# A Nanobody Against an Archaeal HEAT Repeat Protein

A lone histidine, with a tyrosine beside it, marked the helical site addressed by this nanobody. The target was a HEAT repeat domain-containing protein from a Euryarchaeota archaeon, or possibly one domain of it. All complexes were computer models, and the binding outcomes drawn from them were predictions rather than measurements.

Target sequence: MPRDPEREAFVERVKAIDRVFKAGDVDGTLGLLPALMAMGAERPILSQKKSHYVGSLALRCLRKGDAKSAIRFLDFADANIRDDHLIPMLRDERAKFRKEAVRATAPGAATG

Starting nanobody: EVQLVESGGGLVQAGGSLRLSCAASGRSFEDFIMGWFRQAPGKERTFVARIIVFLGITYYADSVKGRFTISRDNAKNTVYLQMNSLKPEDTAIYYCAAIDIEGYPFDYYYWGQGTQVTVSS

Folding the sequences together gives this model.
Amino acid sequence: MPRDPEREAFVERVKAIDRVFKAGDVDGTLGLLPALMAMGAERPILSQKKSHYVGSLALRCLRKGDAKSAIRFLDFADANIRDDHLIPMLRDERAKFRKEAVRATAPGAATG
Amino acid sequence: EVQLVESGGGLVQAGGSLRLSCAASGRSFEDFIMGWFRQAPGKERTFVARIIVFLGITYYADSVKGRFTISRDNAKNTVYLQMNSLKPEDTAIYYCAAIDIEGYPFDYYYWGQGTQVTVSS
Repeated sequence: MPRDPEREAFVERVKAIDRVFKAGDVDGTLGLLPALMAMGAERPILSQKKSHYVGSLALRCLRKGDAKSAIRFLDFADANIRDDHLIPMLRDERAKFRKEAVRATAPGAATG
Repeated sequence: EVQLVESGGGLVQAGGSLRLSCAASGRSFEDFIMGWFRQAPGKERTFVARIIVFLGITYYADSVKGRFTISRDNAKNTVYLQMNSLKPEDTAIYYCAAIDIEGYPFDYYYWGQGTQVTVSS
């Protein structure tokens, strides 16, 4: 298959961002996401990969009990990822993650 | 080390049912996203279904919606694929796959050896 340098650059950018997230730096991660969103903005395949990645950040925050950060990533995705490029599964996934995150921030939700 | 062991494959008539099982060994079953993929002869491996184990959230390929159900049993560290209304087109090797949610959305890391499902006319 022919190389796709834009997709390769996208993957390398995601890897760099993910190192910041794995280090626990939510603000730094959010600060790096806009440059990722600018890559391949008119390509639906990259919009789907963007949605997968930002959704994963939200899910990983939820798994750690950090629902507030999950909401920040979900808000970022809603504002920055073209909805018309996404398959319904990805939109449904974000809605489900948001429902769970909101439930987890409600009074009385702290221990499960 | 994570190991995935599939079972439940076999030969079934069109319209029939099978249930596949995937037992995961190792730690952190709830940290996995687990899925089923299938590969028909001469074709690329394609997505069938997945479950985010922590939340119980499921997703299906359009070709299996309404016929297949993915589920989990956390006590047994096992994911199931209930396959109903089987068609000859469902004939394939079915693979269980898993990835820790810290590695999602890249690629599934852990793969079973596969189990053959053959649907006869």

Residues were numbered sequentially along each chain, without an antibody numbering scheme.

## The loops around target R63 and H52

The first mutant changed E to L at position 30 in CDR1, F to V at position 54 in CDR2, and Y to P at position 104 in CDR3. Binder E30 had grazed target R63, F54 had rested on target L62 and R63, and Y104 had hydrogen-bonded to target H52 and touched S56. The combination was predicted to be severely detrimental to binding. No reliable complex emerged, and losing two aromatic rings was a plausible cause.

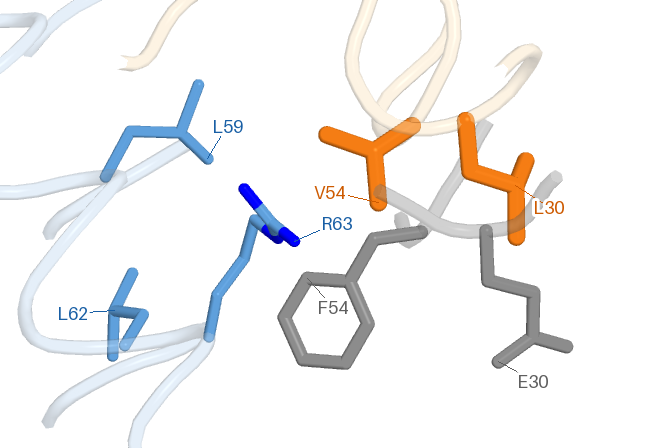
F to V at position 54 and E to L at position 30 near target L59, L62 and R63, with old side chains gray, new ones orange and target residues blue. Throughout, dashed lines are the polar contacts of just the one model drawn; the text counts only contacts that most of the models share.

E to L at position 30 was then made alone, at the same marginal contact with target R63. The modeled interface was likely better than the starting one, and the mutation was kept. The leucine still only brushed R63, while binder Y104 gained packing against target H52. These small differences did not clearly explain the gain.

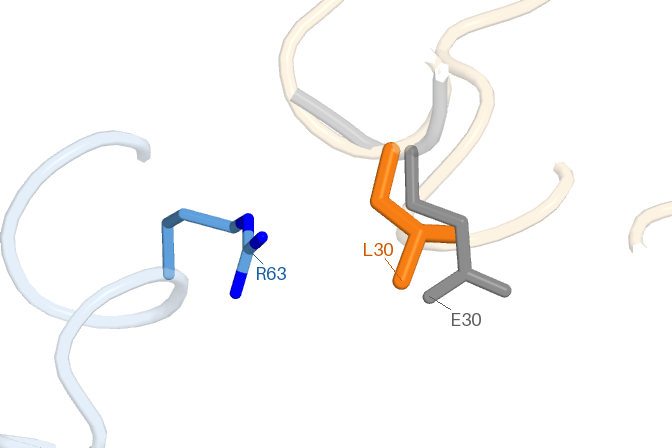
E to L at position 30 beside target R63.

Next came R to H at position 50 and Y to W at position 104. Binder R50 had formed a salt bridge with target E93, while Y104 now hydrogen-bonded to E93 and lay against H52 and S56. This mutant appeared in the models to outbind the best design so far, and both mutations were carried forward. Binder H50 hydrogen-bonded to E93, and W104 spread across target H52, G55, L59 and F97. The larger ring may have buried more surface, although neither mutation was isolated.

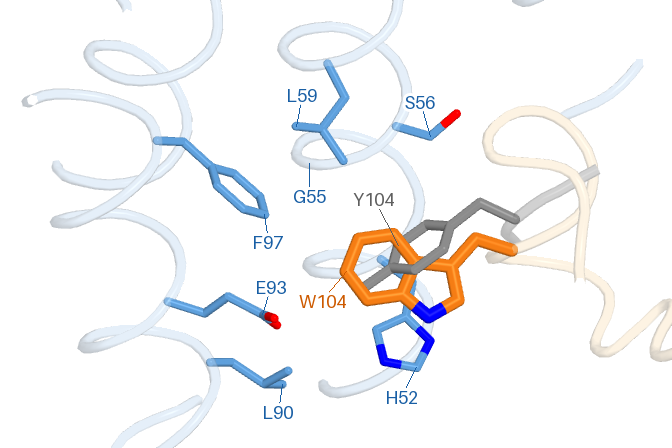
Y to W at position 104 among target H52, S56, L59, E93 and F97.

Y to W at position 59 enlarged a binder ring that lay on target M89. The predicted effect on binding was neutral, so tyrosine stayed. Tryptophan kept M89 and reached target D92, an acidic residue that probably offered little to a large, mostly nonpolar ring.

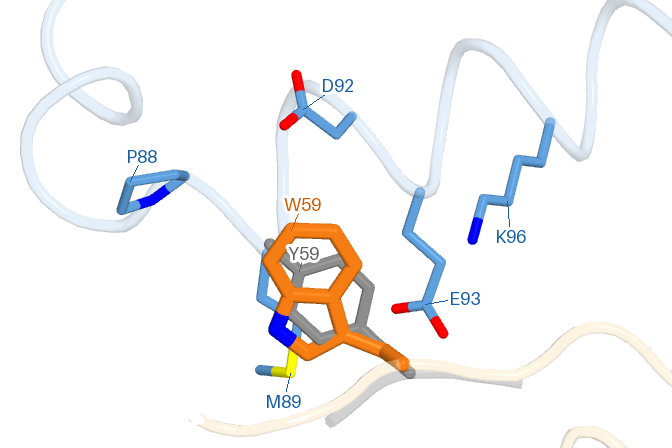
Y to W at position 59 near target M89, D92 and E93.

## CDR3 and the surface from target V11 to R60

One mutant combined F to V at position 54, E to S at position 102 and F to D at position 106. Binder F54 had covered target L59, L62 and R63, and F106 had covered target V11, V14 and K15. Binder E102 had touched target R60 and formed a salt bridge with K22, close to the like-charged D18. The computed interface was likely far worse than that of the best design so far. The binder found no dependable pose, perhaps because two hydrophobic anchors had gone at once.

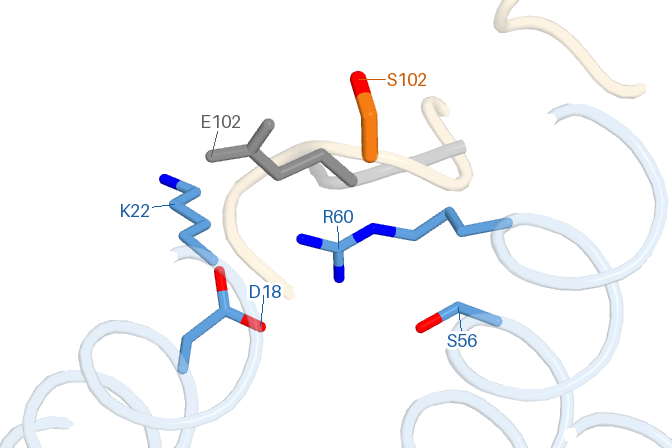
E to S at position 102 near target D18, K22 and R60.

E to S at position 102 was also paired with P to V at position 105, where the proline had leaned on target Y53. With these in place, the binder was predicted to underperform the best design so far. Valine kept Y53, but serine lost the target K22 salt bridge and scarcely reached R60. Binder I101 also lost a backbone hydrogen bond to target S56. Thinner contact along the loop may have been responsible.

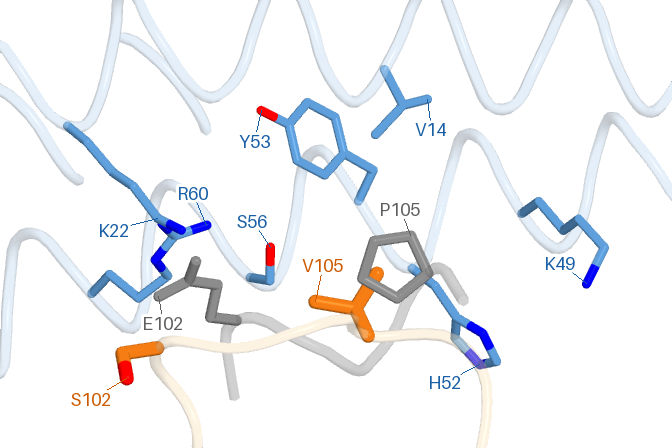
P to V at position 105 and E to S at position 102 near target K22, Y53 and R60.

F to V at position 106 shortened the side chain lying over target V11, V14 and K15. This was predicted to be strongly detrimental. Valine lost V14 and only skimmed the other two, suggesting that hydrophobic character was insufficient without the reach of the ring.

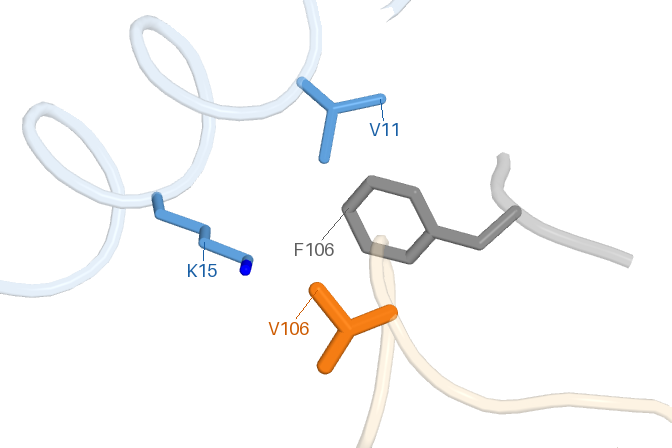
F to V at position 106 near target V11 and K15, with the old binder laid onto the new pose.

Another mutant changed Y to L at position 59, E to A at position 102 and P to V at position 105. The old residues had contacted target M89, K22 and R60, and Y53, respectively. Its predicted interface was likely better than that of the best design so far, and all three mutations were kept. The leucine lay on target M89 and E93, alanine on R60, and valine on V14, K49 and Y53. Compact nonpolar side chains may have fitted more closely, and alanine removed a charge near target D18. Because the valine had also appeared in a poorer mutant, it could not be credited alone.

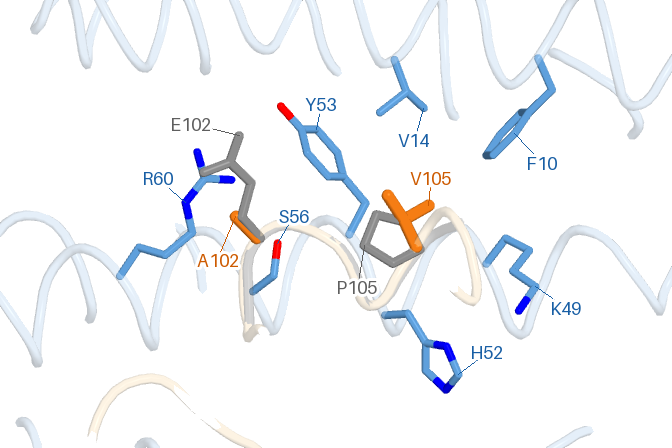
P to V at position 105 and E to A at position 102 near target V14, K49, Y53 and R60.

L to V at position 55, I to P at position 101 and V to F at position 105 followed. Binder L55 had touched target E100, I101 had spanned target S56, L59 and R60, and V105 had sat against target V14, K49 and Y53. The mutant was predicted to fall far short of the best design so far, and gave no trustworthy pose. Proline may have distorted CDR3, or phenylalanine may have crowded it.

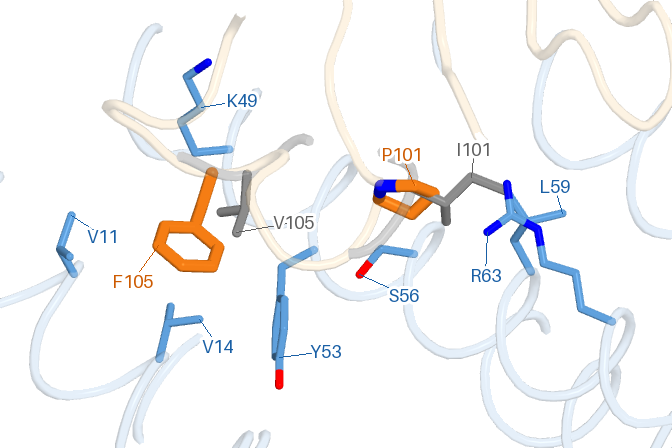
V to F at position 105 and I to P at position 101 near target V14, Y53, S56 and L59.

## The edges near target M89, K96 and K15

L to Y at position 59 was combined with W to Y at position 104 and Y to E at position 108. The leucine had contacted target M89 and E93, the tryptophan target H52 and S56, and binder Y108 had just reached target K15. For binding, the set was computed to be highly detrimental. Binder Y59 touched target M89 and D92, Y104 retained only H52, and E108 made no lasting contact. Poorer packing at the two restored tyrosines was a possible cause.

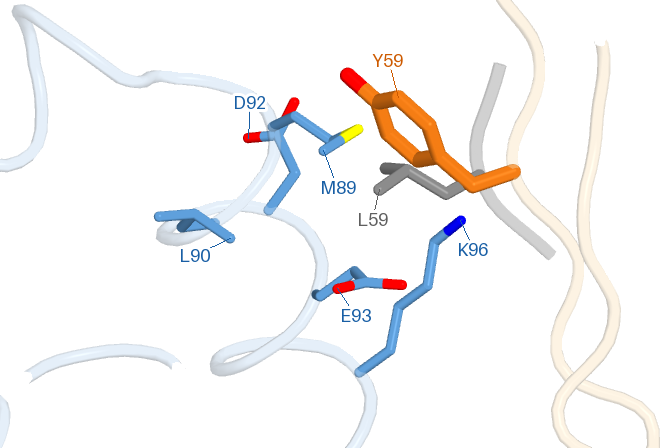
L to Y at position 59 near target M89, D92 and E93.

T to L at position 58 came with Y to D at position 108. Binder T58 had made a backbone hydrogen bond to target K96, and Y108 had grazed K15. The modeled interface was likely equal to that of the best design so far, which was retained. The hydrogen bond survived, as expected of one made through the backbone, and the aspartate found no steady partner.

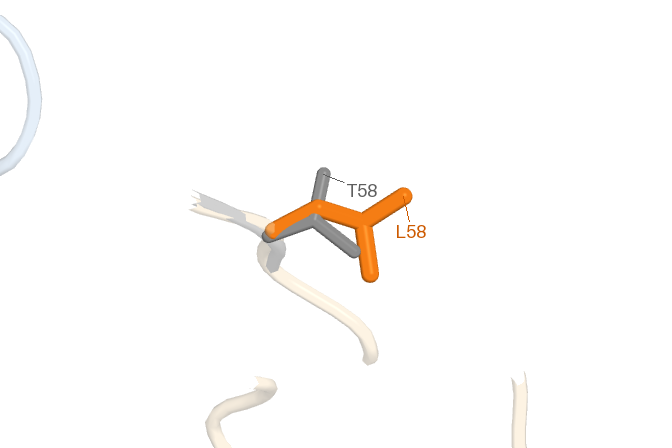
T to L at position 58, with no target residue close enough to be drawn.

## Side chains facing target Y53, R60 and R63

A to E at position 102 and V to Y at position 105 altered the residues on target R60 and on V14, K49 and Y53. The resulting binder appeared, by prediction, to underperform the best design so far. Glutamate formed salt bridges with target K22 and R60 but again approached D18. Tyrosine touched target V14, H52 and Y53, while binder F106 lost V14. Charge repulsion or displacement of F106 may have outweighed the new bonds.

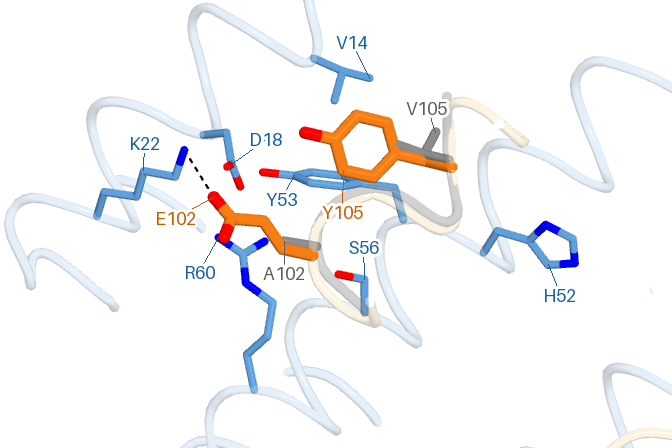
V to Y at position 105 and A to E at position 102 near target V14, D18, Y53 and R60.

L to Y at position 55 replaced a side chain resting on target E100. The mutation was predicted to be detrimental. Tyrosine moved onto target L59 and L62 and hydrogen-bonded to the backbone of R63, while binder F54 lost both leucines. The neighboring rings seemed to compete for one patch.

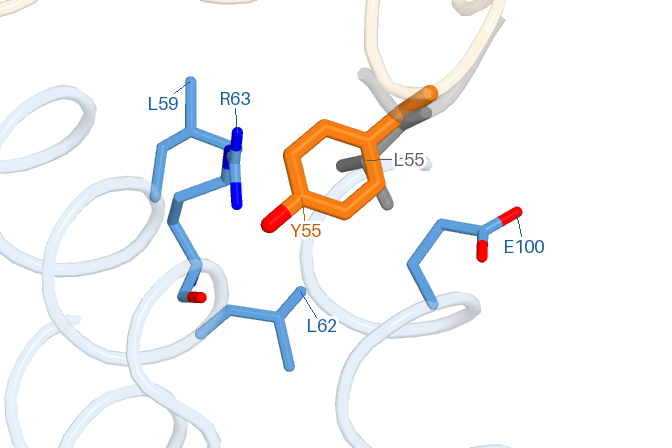
L to Y at position 55 near target L59, L62, R63 and E100.

Y to E at position 108 was made singly, at the faint contact with target K15. The computed interface was likely on a par with that of the best design so far, and tyrosine stayed. Glutamate formed no stable contact despite the nearby lysine. This pointed to positions 59 and 104, singly or together, as the source of the earlier triple mutant's loss.

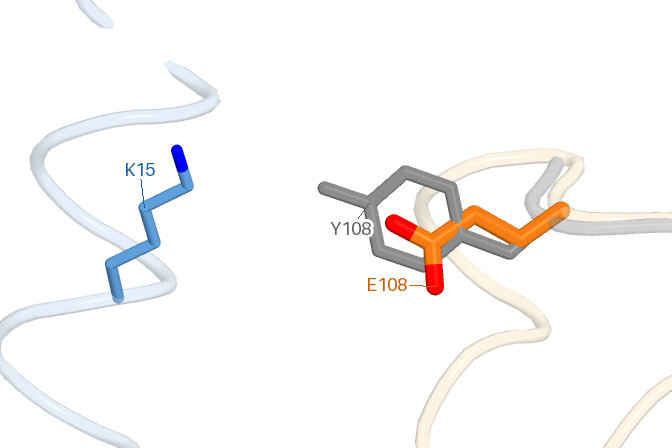
Y to E at position 108 near target K15.

F to E at position 54 put an acid in place of the ring covering target L59, L62 and R63. With it, the binder was expected to fall well below the best design so far. Glutamate formed a salt bridge with R63 but abandoned both leucines. An exposed ion pair apparently could not replace that hydrophobic packing.

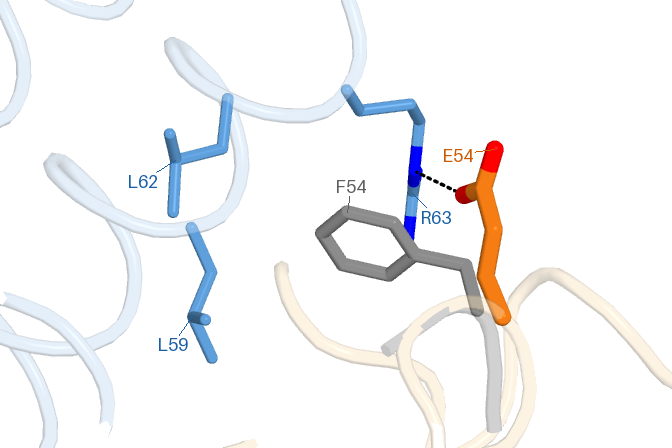
F to E at position 54 near target L59, L62 and R63.

L to Y at position 59 and V to F at position 105 enlarged the residues on target M89 and E93 and on V14, K49 and Y53. The pair was predicted to be very detrimental to binding. Both rings kept those contacts, and phenylalanine added target F10 and V11, though binder I101 lost its packing on target S56. The contacts did not account for so large a loss, but crowding was possible.

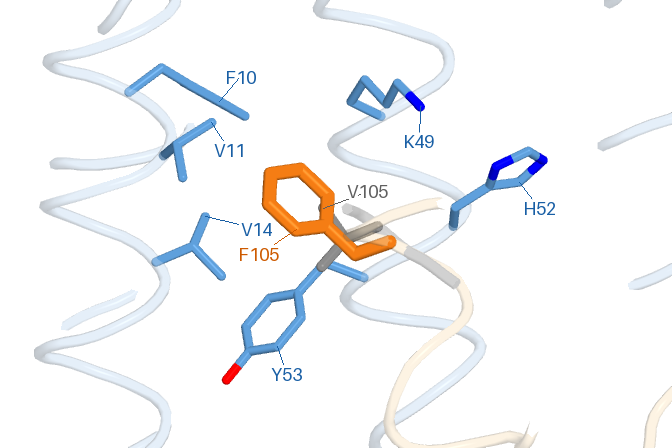
V to F at position 105 among target F10, V11, V14, K49 and Y53.

I to M at position 52, F to E at position 54 and I to V at position 101 changed three binder residues surrounding target L59. They had also touched target F97, L62 and R63, and S56 and R60, respectively. The predicted interface was likely far worse than that of the best design so far, and no credible pose emerged. The glutamate, already damaging alone, could have been sufficient cause.

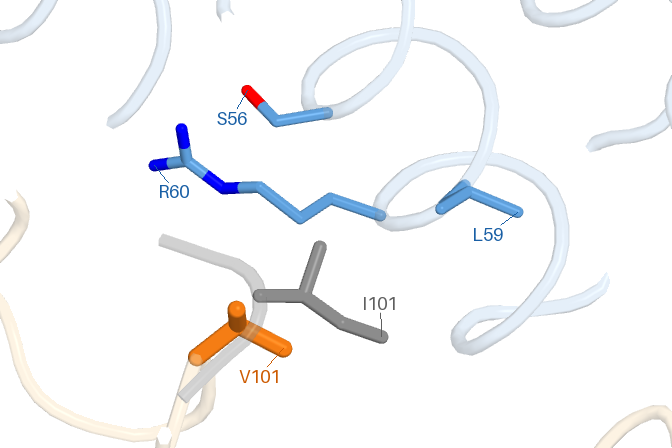
I to V at position 101 near target S56, L59 and R60, with the mutant laid onto the earlier design's pose.

## The interface as a whole

The best design overall was the eighth mutant, carrying L30, H50, L59, A102, W104 and V105. Its interface was modeled with confidence, and it was predicted to bind far better than the starting nanobody.

Final nanobody: EVQLVESGGGLVQAGGSLRLSCAASGRSFLDFIMGWFRQAPGKERTFVAHIIVFLGITLYADSVKGRFTISRDNAKNTVYLQMNSLKPEDTAIYYCAAIDIAGWVFDYYYWGQGTQVTVSS

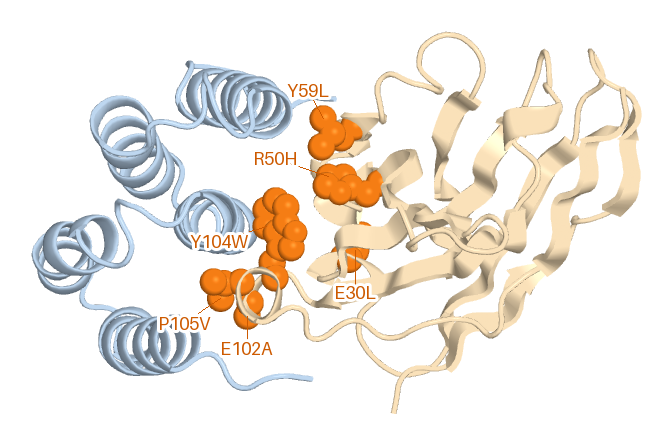
The whole final complex, with the target pale blue, the binder pale orange and side chains that differ from the start as orange spheres.

The predictions favored two phenylalanine anchors on the binder: F54 over target L59, L62 and R63, and F106 over target V11, V14 and K15. Between them, binder I52 and I101 packed around target L59. The preferred combinations placed tryptophan at position 104 against target H52, histidine at 50 toward target E93, and compact nonpolar residues at 59, 102 and 105. Leucine was favored over glutamate at 30 and over tyrosine at 55. Binder D31 paired with target R63, and D107 with target R7 and K49, while positions 58 and 108 tolerated the changes tried.

The predictions argued against shrinking either anchor, trading its packing for a salt bridge, or placing an aromatic ring beside it at position 55 or, in the combinations tried, at 105.